# A minibinder at the strand edge of 3-hydroxyacyl-ACP dehydratase

The starting design was a 75-residue minibinder modelled along a β-strand of its target, an Actinomycetes 3-hydroxyacyl-ACP dehydratase. All structures were predicted, and every effect came from comparing computed interfaces rather than from measurement.

Target sequence: MTAATRARVSPVAAEVRVEARTEDGLTAVARAEIRENEPVFAGHYPDFPIFPGVCVLECVQRAATDGEAAPAPSDLAAVESARFAGAVYPGDTLHLTLTWRPTEGGLRCDAVALTQRGRAATVRLRYTTAGGER

Starting design: MKFEYNSPYGTVIIRSLNGELGPNGPYEIKAPAPNEPALTVAVLEAEREARIPELSEKSFEEYYEAALKELKKLQ

The predicted pose of the binder on its target:
Amino acid sequence: MTAATRARVSPVAAEVRVEARTEDGLTAVARAEIRENEPVFAGHYPDFPIFPGVCVLECVQRAATDGEAAPAPSDLAAVESARFAGAVYPGDTLHLTLTWRPTEGGLRCDAVALTQRGRAATVRLRYTTAGGER
Amino acid sequence: MKFEYNSPYGTVIIRSLNGELGPNGPYEIKAPAPNEPALTVAVLEAEREARIPELSEKSFEEYYEAALKELKKLQ
């Protein structure tokens, strides 16, 4: 195995790129281009392919834990809510806006995922902050 | 319509947003999980049990087994 050992098998091949964050560090924007060659679309002939909700959630989690976006190192504790209301298709750009709020013992991240057709998903994640050691 | 799935980390809840659960219908998931591989395992198991998998059988098996492997490394 010659790849980085932290890399894991994921259903999402797209790169989730954090593009900007606010000065207070509590809002970030990211994007992912969902290309026709994503692994999850293979073998779906002659079906009309739709990017799975679990894959949208993966994109959100990657953005939410990216060092260029996250306000602090943290560990996932829950998906408090992930609502999948709109389809994401091959060729779509997924635009993510992530907002963090402090909570008792951690952070809450609220994310909205948009495509050209509007809101595809809303996600609320709860994290515990790393740093309670010793 | 609401479906509940007991995972080792708590109850996963899948709720229809339009009254009927299906792979392309709007739905909401709530899931406790201590890390990303655990979340993946719990959600995929819950979706299969609720009969709303959005992955092909091959993709499900590949992603699920990979998540299980990563989860074992964290234990």

The binder's third strand and the following loop paired with the target, Tyr27, Ile29, Ala31 and Ala33 making backbone hydrogen bonds to target Phe84, Ala82, Val79 and Ala77, respectively. Salt bridges joined binder Glu28 to target Arg83 and binder Glu36 to target Arg8. A binder loop carrying Glu54 and Leu55 covered target Pro52, while Tyr63, on the binder's second helix, rested against target Ser10 and Pro11.

Each mutant was made from and compared with the baseline, the best design up to that point.

## 1. L17F+N24F+I29V+S56T

L17F+N24F+I29V+S56T ranked far worse than the starting design. In the binder's strand, Val29 kept the contacts with target Ala82 and Phe84, and in a loop Phe24 gained packing against target Phe48 and Ile50. Binder Glu54, however, lost its hydrogen bond to the backbone of target Gly53. That loss may have contributed, but the largely preserved contacts did not explain so steep a fall.

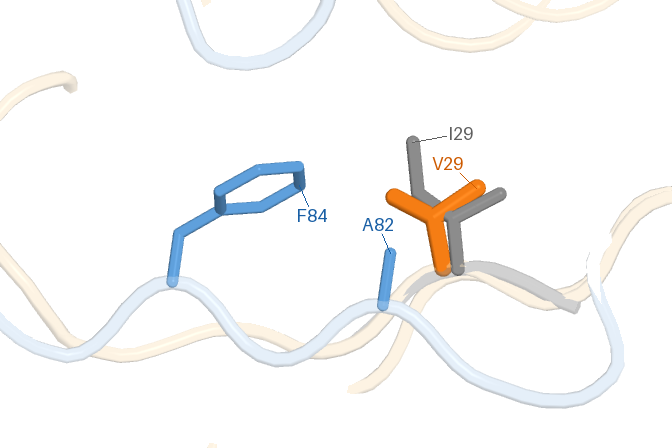
I29V beside target Ala82 and Phe84, with the old side chain gray, the new one orange and target residues blue. Here and below, any dashes link polar atoms that lie close in one sampled model; the text goes by what most predictions agree on, which may be fewer bonds.

## 2. I29V+A31L+N35F+L39S

The predicted effect of I29V+A31L+N35F+L39S was strongly negative. The mutant could not be placed reliably, leaving only the old contacts as a guide. Binder Ala31 had paired with target Val79, and Leu39, on the first helix, had lain against target Leu76 and Val79. Leucine may have crowded the strand pairing, while serine would have removed hydrophobic packing.

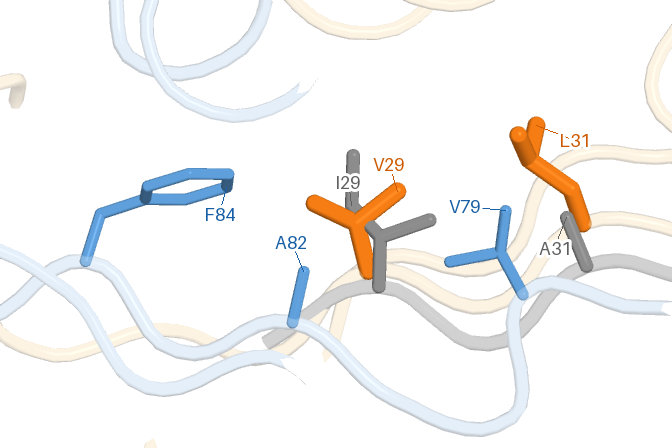
I29V and A31L with target Val79, Ala82 and Phe84.

## 3. P32R+E54F

P32R+E54F was a much poorer predicted binder, with no dependable model of its complex. Binder Glu54 had hydrogen-bonded to the backbone of target Gly53, which a phenylalanine side chain cannot do. Pro32, at the end of the binder's strand, had only grazed target Ala77 and Ala78, although its replacement could also have mattered.

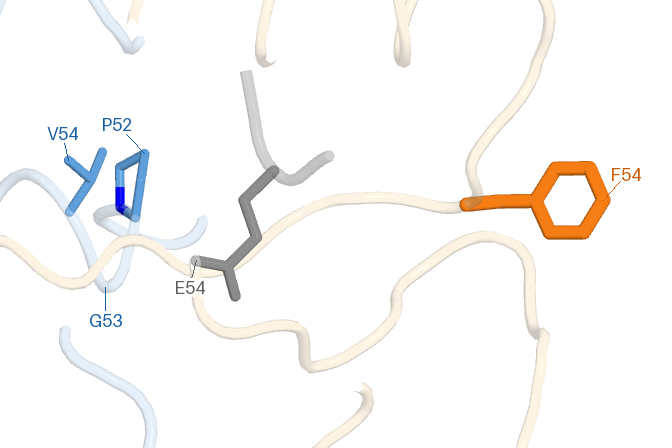
E54F superimposed on the baseline pose, near target Pro52, Gly53 and Val54.

## 4. A33M+S59E

A33M+S59E was predicted to weaken binding greatly, and its position on the target was uncertain. Binder Ala33 had closed the strand pairing at target Ala77, where a long methionine might fit badly. Ser59, on the binder's second helix, had skimmed target Pro39 and Val40, nonpolar neighbours with little to offer a charge.

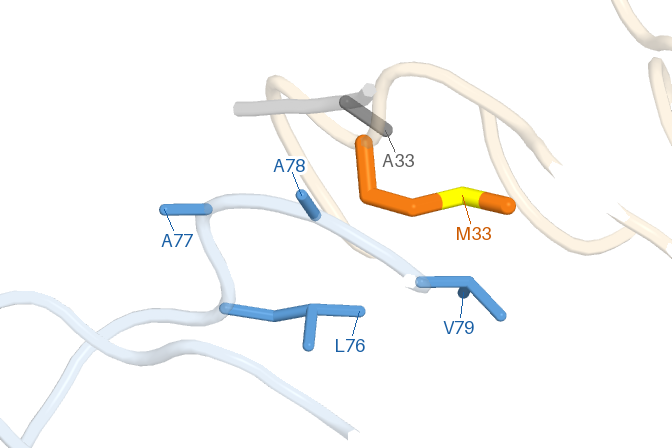
A33M alongside target Leu76, Ala77, Ala78 and Val79.

## 5. L17D+P32M

With L17D+P32M, the design ranked far worse. Binder loop residue 17 exchanged packing against target Arg83 for a salt bridge to it, while Met32 made as little contact with target Ala77 and Ala78 as proline had. An exposed ion pair may not have repaid the lost packing, or the strand may have missed proline's rigidity; the contacts did not settle the matter.

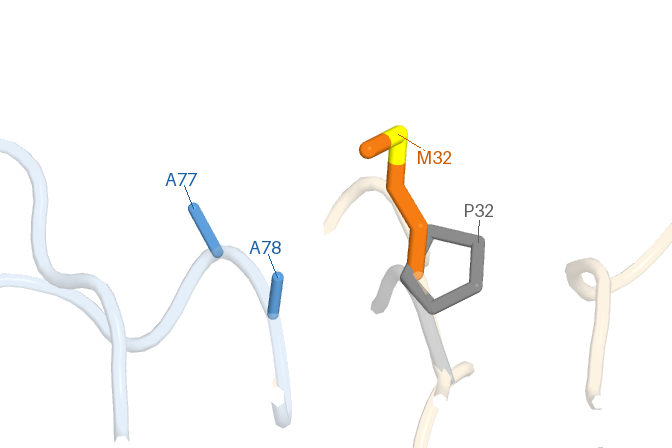
P32M next to target Ala77 and Ala78.

## 6. N24G+P32R+S59I+Y63W

N24G+P32R+S59I+Y63W was predicted to impair binding severely, and no trustworthy arrangement emerged. Of the binder residues replaced, only Tyr63 had made substantial contact, with target Ser10 and Pro11. P32R had also appeared in mutant 3, which cast suspicion on the arginine without isolating it.

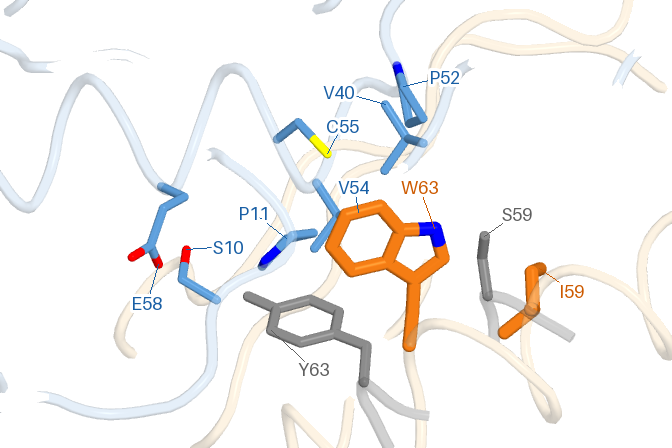
Y63W and S59I overlaid on the baseline pose, with target residues including Ser10, Pro11, Val40 and Glu58.

## 7. E28I+A31L

E28I+A31L had a large negative predicted effect and left the binding mode unresolved. In the binder's strand, Glu28 had formed a hydrogen bond with target Ser81 and a salt bridge with target Arg83. An isoleucine side chain could supply neither, and leucine at binder position 31 again added bulk where the backbones met.

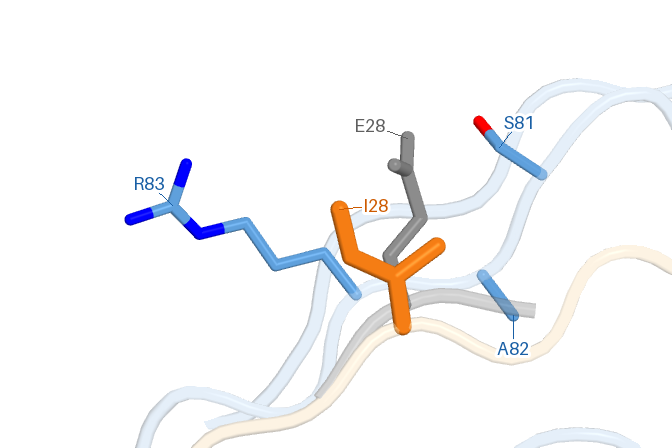
E28I facing target Ser81, Ala82 and Arg83.

## 8. E20K+E62A

E20K+E62A was predicted to strengthen binding and became the baseline. Neither binder position, one in a loop and one in the second helix, made lasting contact with the target before or after. Elsewhere, binder Tyr63 traded packing against target Ser10 for Cys55, binder Glu36 met target Glu58, and binder Glu70 gained a hydrogen bond to the backbone of target Val9. The benefit was presumably indirect, perhaps arising from reduced negative charge or a resettled helix.

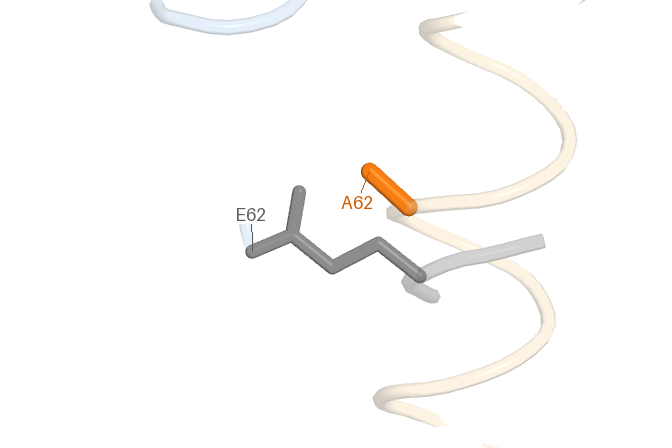
E62A, with no target residue near enough to be drawn.

## 9. A31L+T40S+S56N+Y63F

A31L+T40S+S56N+Y63F ranked far worse than the new baseline and could not be positioned with confidence. Phenylalanine lacked the hydroxyl with which binder Tyr63 had probably bonded to target Glu58, and S56N altered a loop residue that had touched target His44. Every mutant carrying A31L had fared badly, though always with other mutations present.

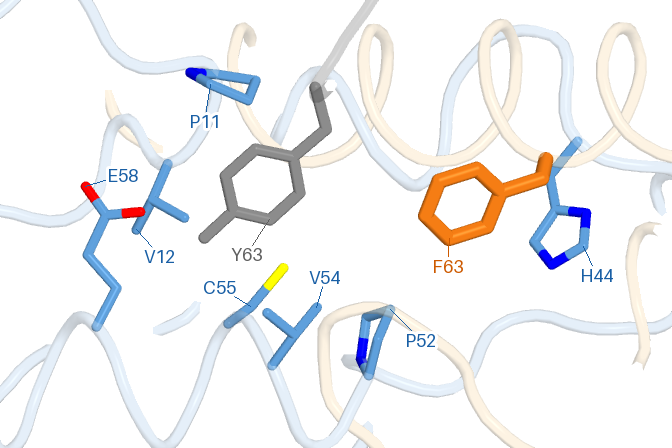
Y63F placed on the baseline pose, among target residues including Pro11, Val54, Cys55 and Glu58.

## 10. P32E+E47V+Y63W+Y64R

P32E+E47V+Y63W+Y64R was a better predicted binder, and all four mutations were carried forward. Binder Trp63 gave up tyrosine's hydrogen bond to target Glu58 but made one to the backbone of target Val9, and lay against target Ser10, Pro11, Val54 and Glu58. A broad ring with its own donor plausibly suited this partly polar surface. Binder Glu32 and Val47 made only marginal contact and Arg64 none that persisted. Trp63 was thus an attractive explanation, but it was not tested alone and had not rescued mutant 6.

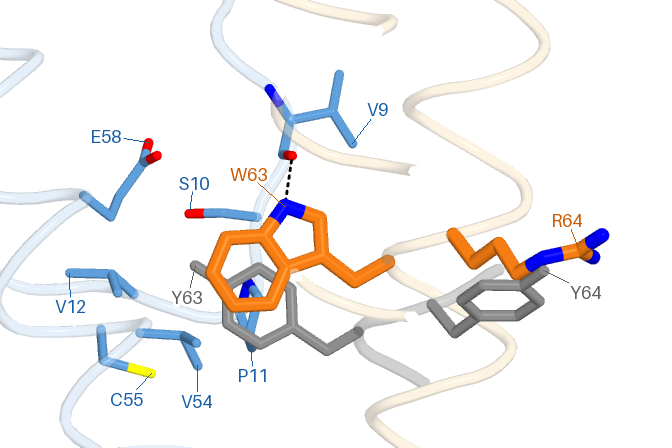
Y63W and Y64R with target residues including Val9, Ser10, Pro11, Val54 and Glu58.

## 11. N24F+E36L+L55P+W63F

N24F+E36L+L55P+W63F was predicted to weaken binding sharply. Binder Phe63 retained only target Pro11 of tryptophan's partners. Leu36, on the first helix, found new packing against target Gln61 and Pro73 but forfeited the salt bridge to target Arg8. Beside the new Pro55, binder Glu54 lost its hold on target Pro52 and Gly53. The added nonpolar contacts apparently did not offset these losses.

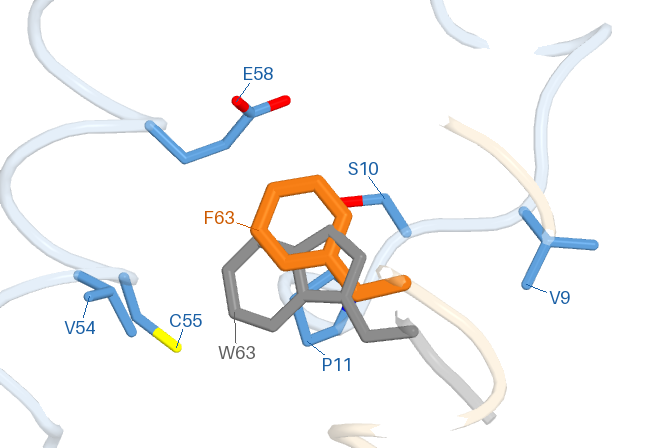
W63F with target Val9, Ser10, Pro11, Val54, Cys55 and Glu58.

## 12. N24G+L39I

The predicted effect of N24G+L39I was positive, making this mutant the baseline. Binder Ile39 packed against target Leu76, Ala77 and Ala78, whereas leucine had reached Val79 instead of Ala77. Binder Gly24 brushed the target from Phe84 to Ala87, and its neighbour Pro23 shifted from target Tyr45 to Ile50. Either a better fit of the β-branched side chain or a more pliable loop could have accounted for the gain.

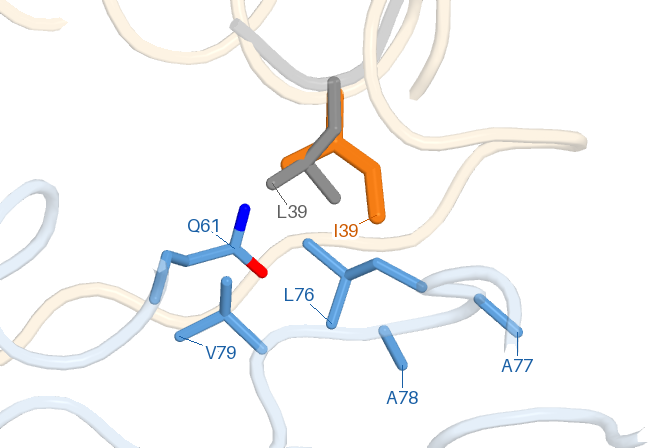
L39I against target Gln61, Leu76, Ala77, Ala78 and Val79.

## 13. G24I+P26W+E54Y+W63L

G24I+P26W+E54Y+W63L gave a far poorer predicted binder that lacked a reliable placement. It replaced both binder Glu54, bonded to target Gly53, and binder Trp63, bonded to target Val9. Bulky substitutes for glycine and proline may also have distorted the loop leading into the binder's pairing strand.

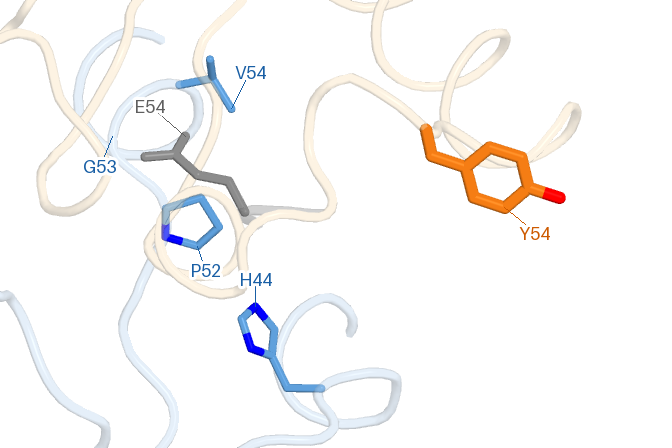
E54Y superimposed on the baseline pose, beside target His44, Pro52, Gly53 and Val54.

## 14. V43I+R51G

V43I+R51G ranked about level with the baseline and was not retained. On the binder's first helix, the larger Ile43 approached target Leu57 and Val79 as well as Val54, but only loosely, and binder Ala31 lost its packing against Val79. Binder position 51 stayed out of steady contact. Such modest changes were consistent with a neutral result.

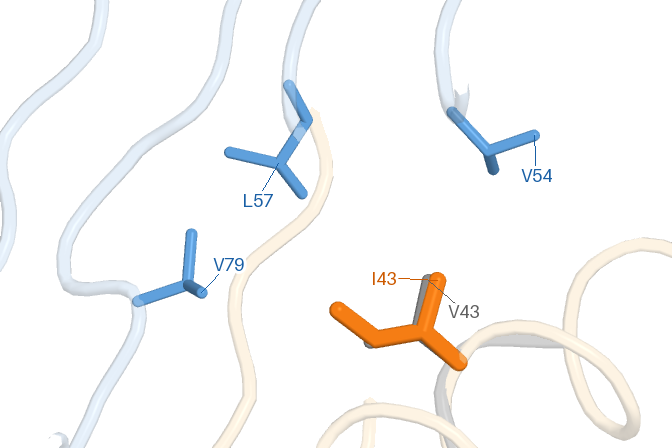
V43I near target Val54, Leu57 and Val79.

## 15. I39L+T40I+S59I+W63Y

I39L+T40I+S59I+W63Y was predicted to impair binding. Restoring binder Leu39 lost the contact with target Ala77, and restoring Tyr63 moved the hydrogen bond from target Val9 back to Glu58 and gave up target Val54. New packing of binder Ile59 against target Pro39 and Val40 seemingly did not compensate. The result supported Ile39 and Trp63 without separating their contributions.

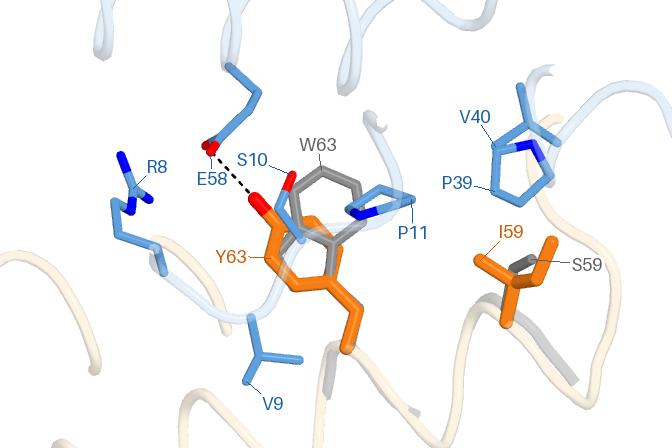
W63Y and S59I with target residues including Val9, Pro11, Pro39, Val40 and Glu58.

## 16. L44F+E54H

For L44F+E54H, the predicted effect was strongly negative and the complex poorly defined. Histidine may have failed to reproduce binder Glu54's fit against target Pro52 and Gly53. Alternatively, phenylalanine may have disturbed the binder's first helix, where Leu44 had made light contact with target Val54.

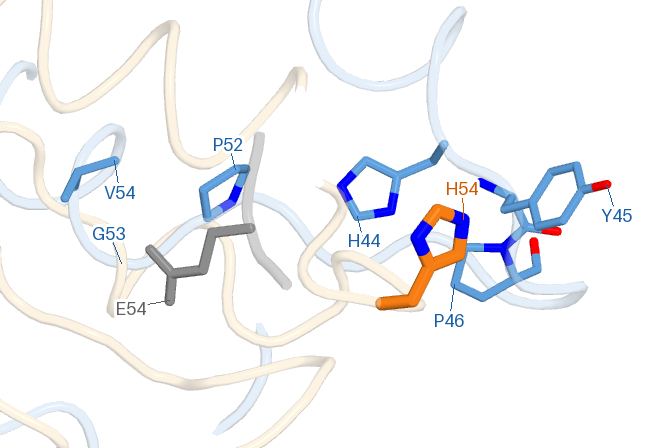
E54H overlaid on the baseline pose, with target residues including His44, Pro52 and Gly53.

## 17. E54D+A66L

E54D+A66L left predicted binding essentially unchanged, and the baseline stood. Binder Asp54 lost a backbone hydrogen bond to target His44 but kept the contacts with target Pro52 and Gly53. On the binder's second helix, Leu66 rested against target Val9 as alanine had. Set beside the ring-bearing replacements at position 54, aspartate suggested that the carboxylate mattered more than its exact reach.

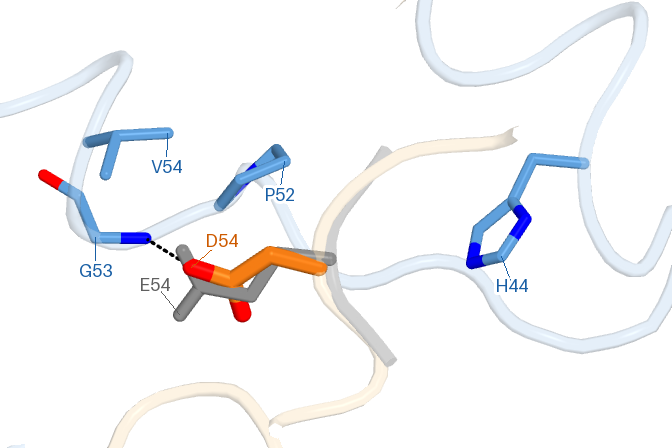
E54D beside target His44, Pro52, Gly53 and Val54.

## What the target favored

The best design was mutant 12, which carried E20K+N24G+P32E+L39I+E47V+E62A+Y63W+Y64R. It ranked far better than the starting design and had a confidently predicted interface.

Final design: MKFEYNSPYGTVIIRSLNGKLGPGGPYEIKAEAPNEPAITVAVLEAVREARIPELSEKSFEAWREAALKELKKLQ

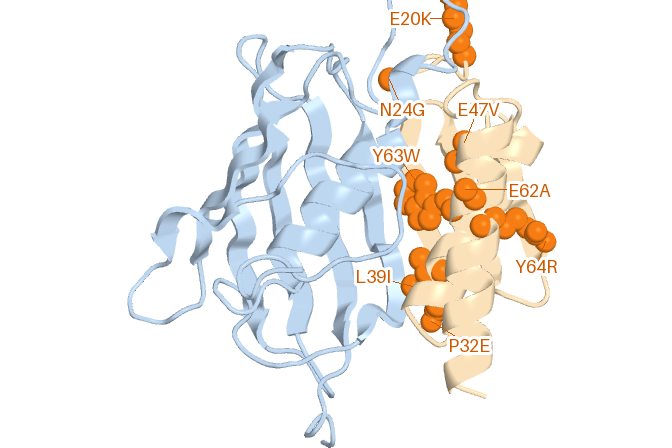
The final complex, with the target pale blue, the binder pale orange and side chains that differ from the start shown as orange spheres.

Because mutations always came in groups, preferences at single positions remained inferences. The predictions favored intact backbone pairing of binder residues 27 to 33 with the target strand from Ala77 to Phe84, with small alanines at binder positions 31 and 33. They also favored acidic side chains opposite the target's arginines: in the final model, binder Glu28, Glu32 and Glu36 formed salt bridges with target Arg83, Arg126 and Arg8, respectively.

Around that strand, the preferred binder had a flexible glycine at 24, isoleucine at 39 against target Leu76 to Ala78, a carboxylate at 54 for the backbone of target Gly53, and tryptophan at 63 spanning target Val9, Pro11, Val54 and Glu58. The predictions disfavored designs with bulky residues at binder positions 24, 31 or 33, arginine at 32, a ring at 54, a smaller replacement for Trp63, or a nonpolar residue in place of Glu28 or Glu36.